The target is the protein GrpE.

Target sequence: MRTALGERTADLQRLQAEYQNYRRRVERDRIAVKELAVANLLSEVLPVLDDIGRAREHEELTGGFKSVADSLESITAKMGLEQFGEEGEPFDPTIHEALMHSYAPDVTETTCVAILQPGYRFGERTIRPARVAVAEPQPGAATPAKEQAGAEEDKAASADEEKDGPDKG

Starting binder sequence: GFREELLRREYRARARGRNIFAAVVLSLDRAADDPDGRLYYAVRGEFRIDGELPYLLEDRPIYSLAEAEELFEMLARAGRRKVRRAAQ

Folding the sequences together gives this model.
């Protein structure tokens, strides 16, 4: 049995631990609210960054306009805004939105082949997905071959019912 | 089926003996296998670089002209970028 002093000590230690946990939770929540507010502000700036990107592509980003645009991009980057979406990346539905599809025998997984609009993230938060066109592995190169094999029993069709297409087998 | 081309944009370059080509098309279509014949918009892209497999991209059906035009412009910008990058 614990003594009355031991029980009082344990109660005080429990209360202190509860207070420290409360303090940690309050601070964590304050940081999260601040980060959400910054993310919302950055979301409102994205159309301006899109306009800058279009101007750059048309070689209209020059002179004083270029200086202002570079400053804005630098400021948002320092705040933690990051642009993403590159041709050749594997498609990831958590950060990419596929607007167009094609099939290609030279890919082994769904791959971004064109970036239609860049994505943006703030920390771990995706503010806007990248809008992309994807190329998918050619489905059932063996399915047409399977239908062919059923129809043409004398053909030495290595026509890919056996998965010997140009894609990684 | 019915197909009427409404917009087309092409980009061409030649670099290091390679021909580089991108085309983007917006059309008004009707599927041959749809006997009701509802018209819709389609956006297509063709990106070709000598020595590489071509990409043929399509999105249909699209029932809003504004959405089809927006996709057309985005794909056209991407095609231009791909041609310029490949030509560098």
């Amino acid at each position: 049995m614990r003594t009355a002093l031991g029980e009082r000590t344990a109660d005080l230690q429990r209360l202190q631990a509860e207070y420290q946990n409360y303090r940690r939770r309050v601070e964590r929540d304050r940081i999260a609210v601040k980060e959400l507010a910054v993310a919302n502000l950055l979301s409102e700036v994205l159309p301006v960054l899109d306009d800058i990107g279009r101007a750059r592509e048309h070689e209209e980003l020059t002179g004083g306009f270029k200086s202002v645009a570079d400053s804005l991009e630098s400021i948002t980057a320092k705040m933690g805004l990051e642009q993403f979406g590159e041709e050749g990346e594997p498609f990831d539905p958590t950060i990419h939105e596929a607007l167009m599809h094609s099939y290609a025998p030279d890919v082994t997984e769904t791959t971004c082949v064109a970036i239609l609009q860049p994505g943006y993230r703030f920390g771990e938060r995706t503010i806007r997905p990248a809008r992309v066109a994807v190329a998918e592995p050619q489905p059932g190169a063996a399915t047409p071959a399977k239908e062919q094999a059923g129809a043409e029993e004398d053909k030495a069709a290595s026509a890919d019912e056996e998965k010997d297409g140009p894609d990684k087998g | 089926g019915f197909r009427e081309e409404l917009l087309r944009r092409e980009y061409r370059a030649r670099a290091r003996g390679r021909n580089i080509f991108a085309a983007v098309v917006l059309s008004l279509d009707r599927a041959a296998d749809d006997p009701d014949g509802r018209l819709y918009y389609a956006v297509r892209g063709e990106f070709r670089i000598d020595g590489e497999l071509p990409y043929l991209l399509e999105d249909r059906p699209i029932y809003s002209l504004a959405e089809a035009e927006e996709l057309f412009e985005m794909l056209a910008r991407a095609g231009r970028r791909k041609v310029r990058r490949a030509a560098q």

All structures and outcomes here are computed predictions, and none has been checked by experiment.

## Trial 1: position 55

Problem: What does Y to L at position 55, in the binder's fourth strand, do to the starting design?

Solution: Predicted affinity is far higher, and the swap is kept. Binder Y55 rests against target A104, V113 and A135, whereas L55 keeps only V113. The binder shifts, and its R84 loses a hydrogen bond to the backbone of target E57. These losses don't explain the gain, though a smaller side chain may let the strand settle better.

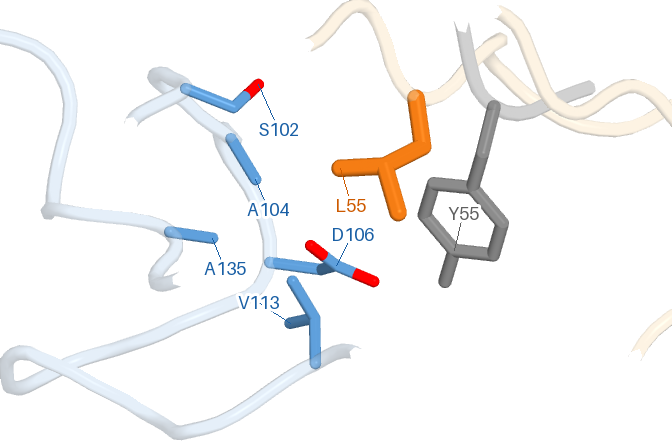
Y to L at position 55, with the old side chain gray, the new one orange, and target residues including A104, V113 and A135 blue. Each close-up shows one of several predicted models, with close polar atoms joined by dashes; the text goes by what most predictions agree on, which may be fewer bonds.

## Trial 2: positions 43 and 71

Problem: How does the binder fare with V to W at position 43, in its third strand, and L to Y at position 71, in its helix?

Solution: It ranks far lower than the best design so far and cannot be placed reliably on the target. Beforehand, binder V43 grazes target M100, and binder L71 sits against target L99 and M100. There may be too little room for these aromatic rings. Both swaps are dropped.

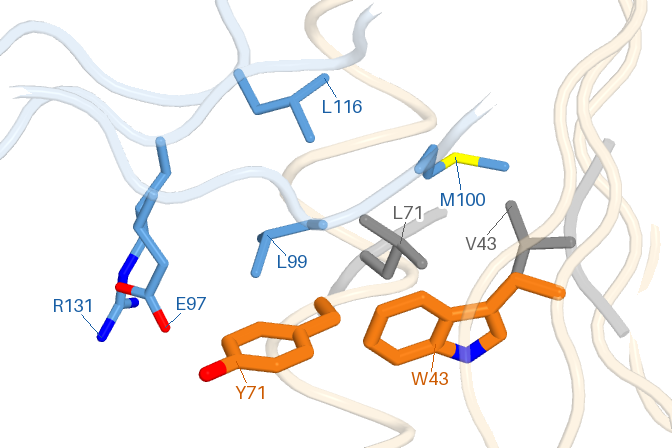
V to W at position 43 and L to Y at position 71, with target L99 and M100.

## Trial 3: positions 57 and 82

Problem: What about L to V at position 57, in the fourth strand, with K to T at position 82, in the helix?

Solution: The pair ranks far lower and is discarded, with no trustworthy bound arrangement emerging. Binder L57 had covered target M100 and A133, while binder K82 had a salt bridge to target E87 and a hydrogen bond to the backbone of target V113. Shorter side chains may not reach these partners, but either swap could be responsible.

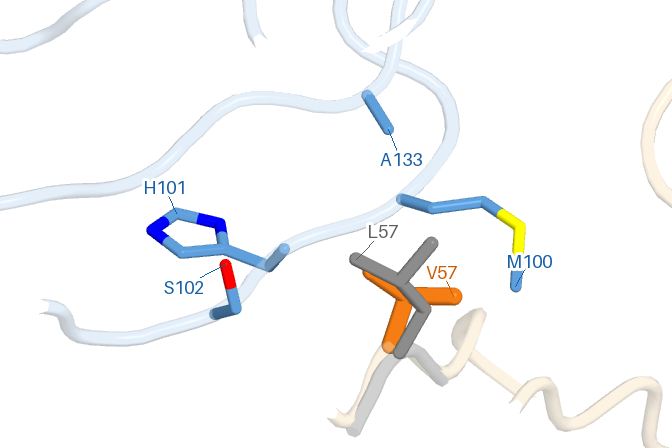
L to V at position 57, with target M100 and A133 and the old binder overlaid on the new pose.

## Trial 4: positions 56 and 75

Problem: What follows from L to N at position 56, in the fourth strand, and L to A at position 75, in the helix?

Solution: Predicted affinity is higher, and both carry forward. Binder N56 retains the backbone hydrogen bond to target S102, while binder A75 only brushes target M100 and L116, where leucine packed. In the shifted complex, binder E70 gains a salt bridge with target R131, and binder M74 reaches target Q117 and R131. Alanine may give the helix room to move, although neither swap is tested alone.

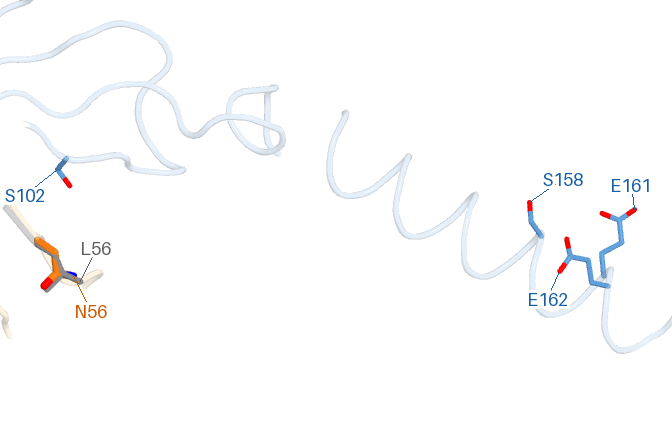
L to N at position 56, with target S102 and E161.

## Trial 5: positions 58 and 78

Problem: How do E to G at position 58, in the fourth strand, and A to L at position 78, in the helix, play out?

Solution: The design ranks lower, so neither stays. Binder G58 still pairs its backbone with target H101, and binder L78 presses on target A114 and L116, where alanine made little contact. However, binder N56 loses its bond to target S102, and binder M74 and R81 stop packing on target Q117 and E57, respectively. Leucine may displace the helix, or glycine may loosen the strand.

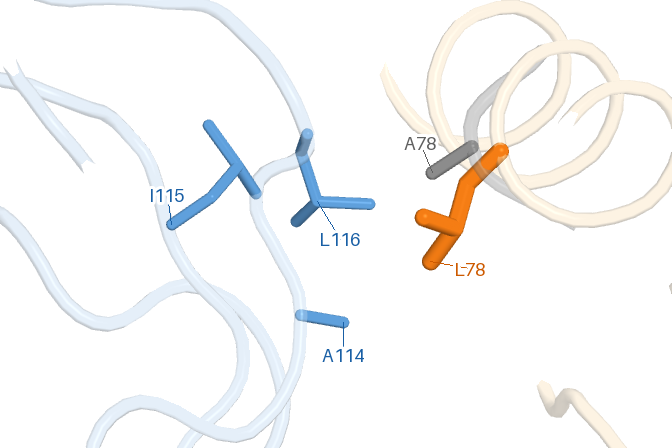
A to L at position 78, with target A114, I115 and L116.

## Trial 6: position 82

Problem: Does K to R at position 82, in the helix, change the ranking?

Solution: It is essentially unchanged, and lysine stays. Both positively charged side chains form the salt bridge to target E87 and the hydrogen bond to the backbone of target V113, so they appear interchangeable here.

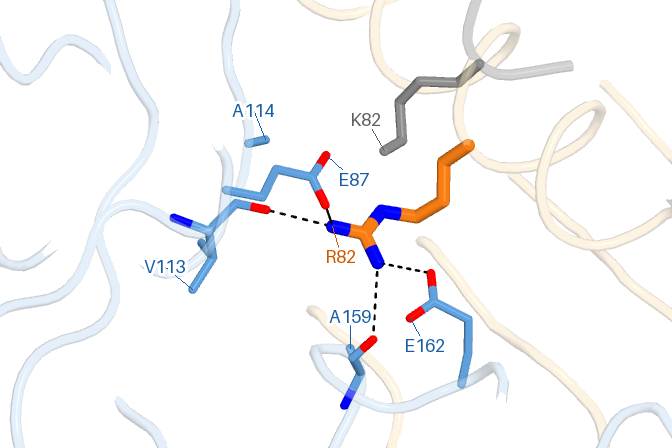
K to R at position 82, with target E87 and V113.

## Trial 7: position 74

Problem: What is the effect of M to D at position 74, in the helix?

Solution: Predicted affinity is lower, so methionine remains. Binder M74 spans target L116, Q117 and R131, but aspartate reaches only L116. The salt bridge from binder E70 to target R131 also disappears. A short, charged side chain probably cannot cover this surface as flexible, nonpolar methionine does.

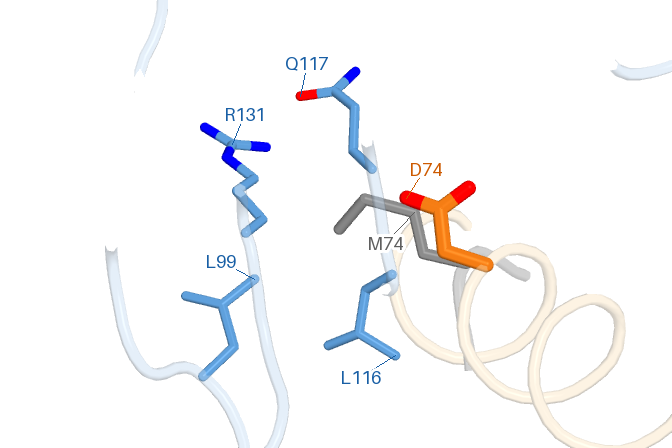
M to D at position 74, with target L116, Q117 and R131.

## Trial 8: position 58

Problem: Where does E to H at position 58, in the fourth strand, leave the design?

Solution: It ranks about level with the best design so far and is not adopted. The hydrogen bond to target H101 survives. It joins backbone to backbone, which may be why the side chain matters little.

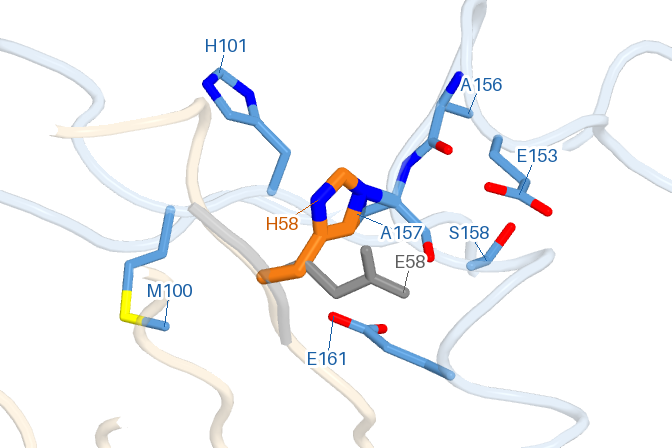
E to H at position 58, with target M100 and H101 and the old binder overlaid on the new pose.

## Trial 9: position 57

Problem: How does the fourth strand take L to F at position 57?

Solution: The variant ranks lower, and leucine stays. Phenylalanine keeps leucine's contacts with target M100, S102 and A133 and adds V113. But the binder moves, and its M74 loses target Q117 and R131. The larger ring seems to gain local contact at the helix's expense.

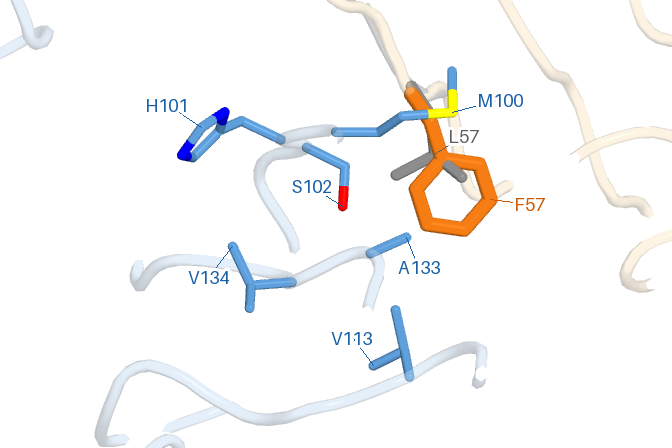
L to F at position 57, with target M100, V113 and A133 and the old binder overlaid on the new pose.

## Trial 10: positions 43 and 56

Problem: What happens with two strand swaps, V to M at position 43 and N to S at position 56?

Solution: Predicted affinity is far lower, and both are dropped. Binder M43 only skims target M100, where valine packed, and binder S56 lacks the backbone bond to target S102. Binder L71 also loses target M100, and binder E70 its salt bridge to target R131. Extra length at 43 may disturb the nonpolar cluster, though the two effects can't be separated.

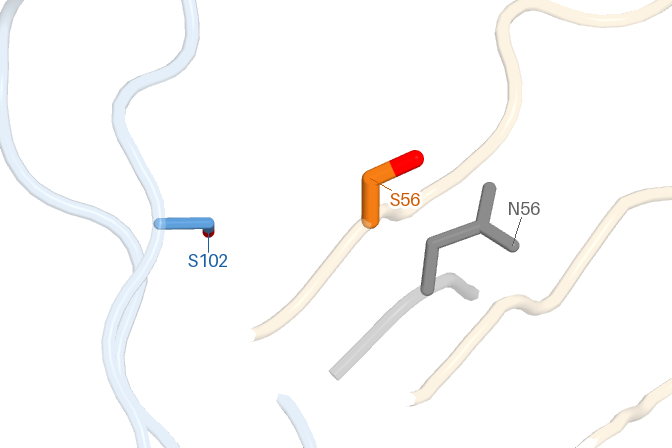
N to S at position 56, with target S102.

## Trial 11: position 58

Problem: What does E to D at position 58 do in the fourth strand?

Solution: The ranking hardly moves, and glutamate stays. The shorter acid preserves the backbone pairing with target H101, again suggesting a tolerant position. Binder M74 slips off target R131 without evident cost.

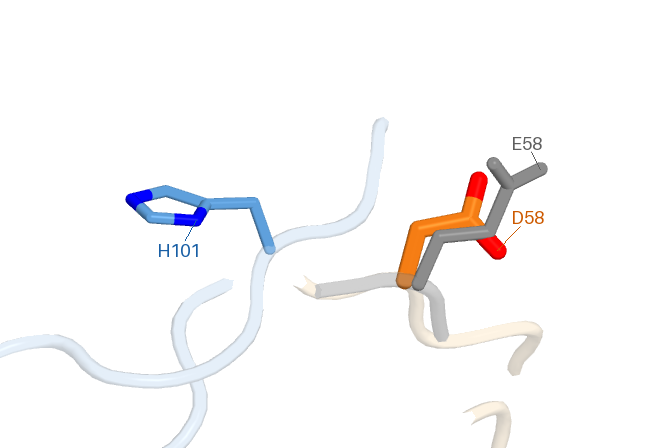
E to D at position 58, with target H101 and the old binder overlaid on the new pose.

## Trial 12: position 59

Problem: How does D to S at position 59, in the loop after the fourth strand, compare?

Solution: It ranks higher and becomes the best design so far. Both side chains make only glancing contact with target L99 and M100, so the contacts don't explain the gain. The binder shifts, and a small neutral residue may be easier than a charged one to seat beside this nonpolar patch.

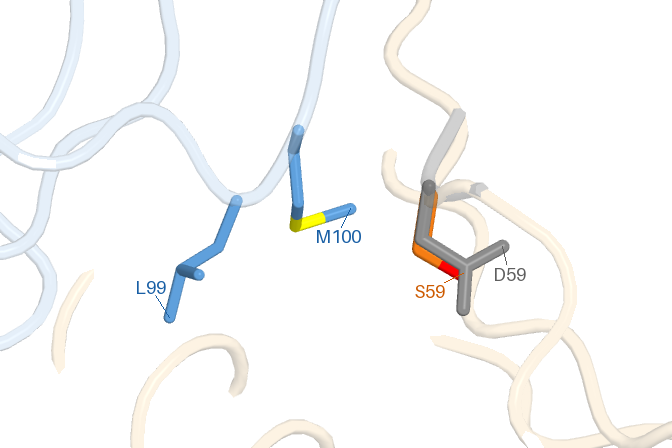
D to S at position 59, with target L99 and M100.

## Trial 13: positions 71 and 74

Problem: What comes of two helix swaps, L to Y at position 71 and M to R at position 74?

Solution: Together they rank far lower and are rejected. Binder Y71 keeps target L99 but loses M100. Binder R74 still lies against target L116 and Q117, but puts a positive charge near target R131, where methionine packed. Lost packing and charge repulsion could both contribute.

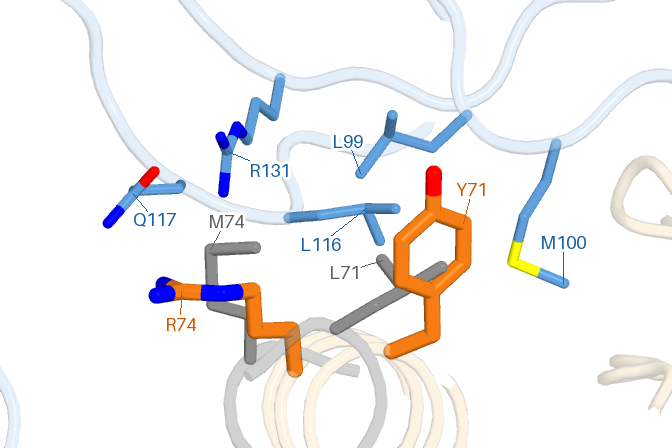
L to Y at position 71 and M to R at position 74, with target L99, M100 and R131.

## Trial 14: position 77

Problem: How does the helix respond to R to P at position 77?

Solution: Predicted affinity is lower, so arginine stays. Binder R77 leans on target R54 despite their like charges, while proline has no lasting contact. Binder R80 and R81 lose hydrogen bonds to the backbones of target E57 and I115, respectively. New bonds, including a salt bridge from binder R80 to target E59, apparently don't compensate. Proline lacks a backbone NH and may distort the helix.

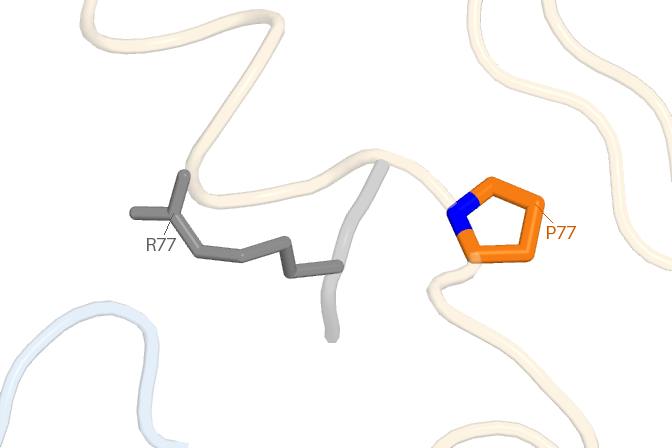
R to P at position 77, with the old binder overlaid on the new pose and no target residue near enough to draw.

## Trial 15: positions 60 and 82

Problem: What about R to L at position 60, in a loop, with K to H at position 82, in the helix?

Solution: Predicted affinity is about the same, and neither is kept. Either residue at binder position 60 merely grazes target L99 and H101. Binder H82 gives up lysine's bonds to target E87 and V113, suggesting they are dispensable, unless the loop swap offsets their loss.

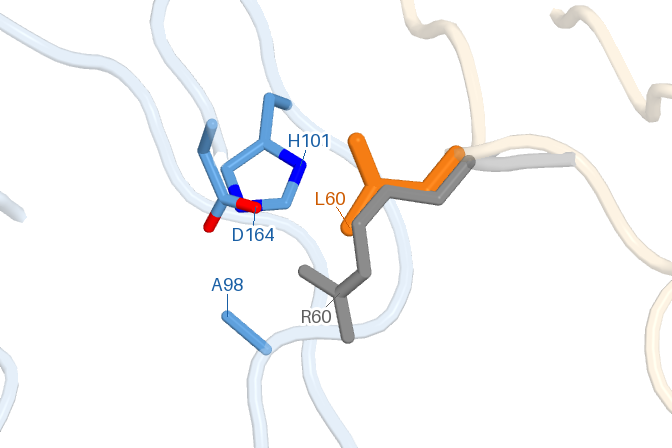
R to L at position 60, with target A98 and H101.

## Trial 16: positions 42 and 56

Problem: Where do the strand swaps A to V at position 42 and N to D at position 56 land?

Solution: They roughly tie with the best design so far, which stands. Binder position 42 has no stable target contact either way. Binder N56 now only brushes target H101 and S102, and aspartate restores the backbone bond to S102 without apparent benefit.

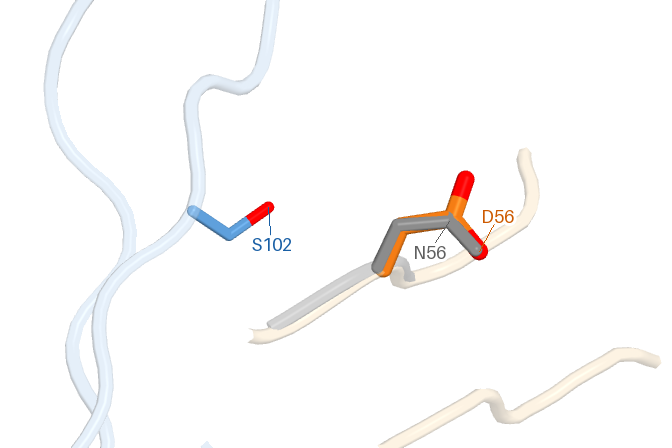
N to D at position 56, with target S102.

## Trial 17: positions 53 and 56

Problem: What results from L to P at position 53, in a loop, and N to L at position 56, in the fourth strand?

Solution: The ranking holds about steady, and neither is adopted. Binder P53 loses leucine's contacts with target P105 and D106, while binder L56 bonds through its backbone to target S102 and touches target E161. The effects may cancel, or both may be minor.

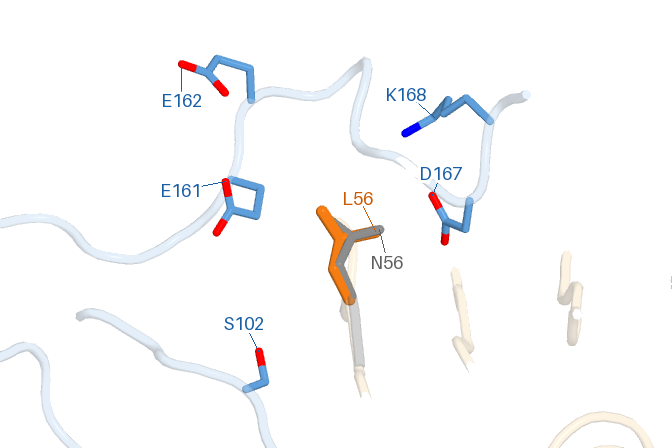
N to L at position 56, with target S102 and E161 and the old binder overlaid on the new pose.

## What the predictions favor

The best design overall comes from trial 12 and ranks far higher than the start. It carries Y to L at position 55, L to N at position 56, D to S at position 59 and L to A at position 75.

Final binder sequence: GFREELLRREYRARARGRNIFAAVVLSLDRAADDPDGRLYYAVRGEFRIDGELPLNLESRPIYSLAEAEELFEMAARAGRRKVRRAAQ

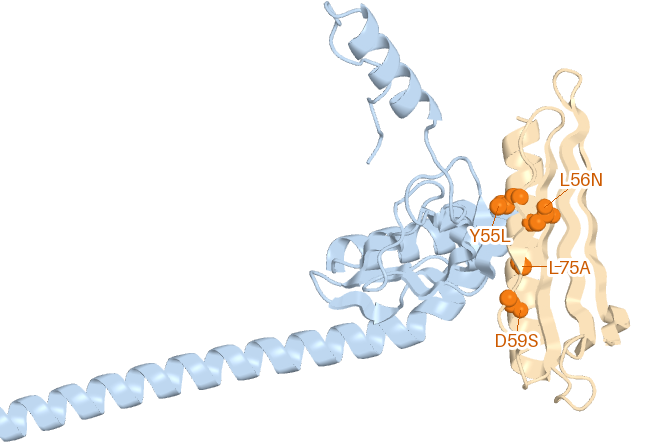
The final complex, with the target pale blue, the binder pale orange and side chains that differ from the start as orange spheres.

The predictions favor moderately sized nonpolar side chains around target L99, M100 and A133, supplied by binder V43, L57 and L71, with binder M74 stretching across target L116, Q117 and R131. On the binder, leucine is preferred to tyrosine at 55, and serine to aspartate at 59. Alanine appears to suit 75 and 78, though that evidence comes from paired swaps.

Polar contacts surround this core. Binder position 58 pairs with target H101 through its backbone and accepts glutamate, aspartate or histidine. Binder E70, R81 and R84 form salt bridges with target R131, E57 and E59, respectively, though none is swapped directly. Binder position 82 takes lysine or arginine about equally well.

The models disfavor phenylalanine at binder position 57, aspartate at 74 and proline at 77. Paired swaps also caution against larger side chains at 43, 71 and 78, valine at 57, and a positive charge facing target R131.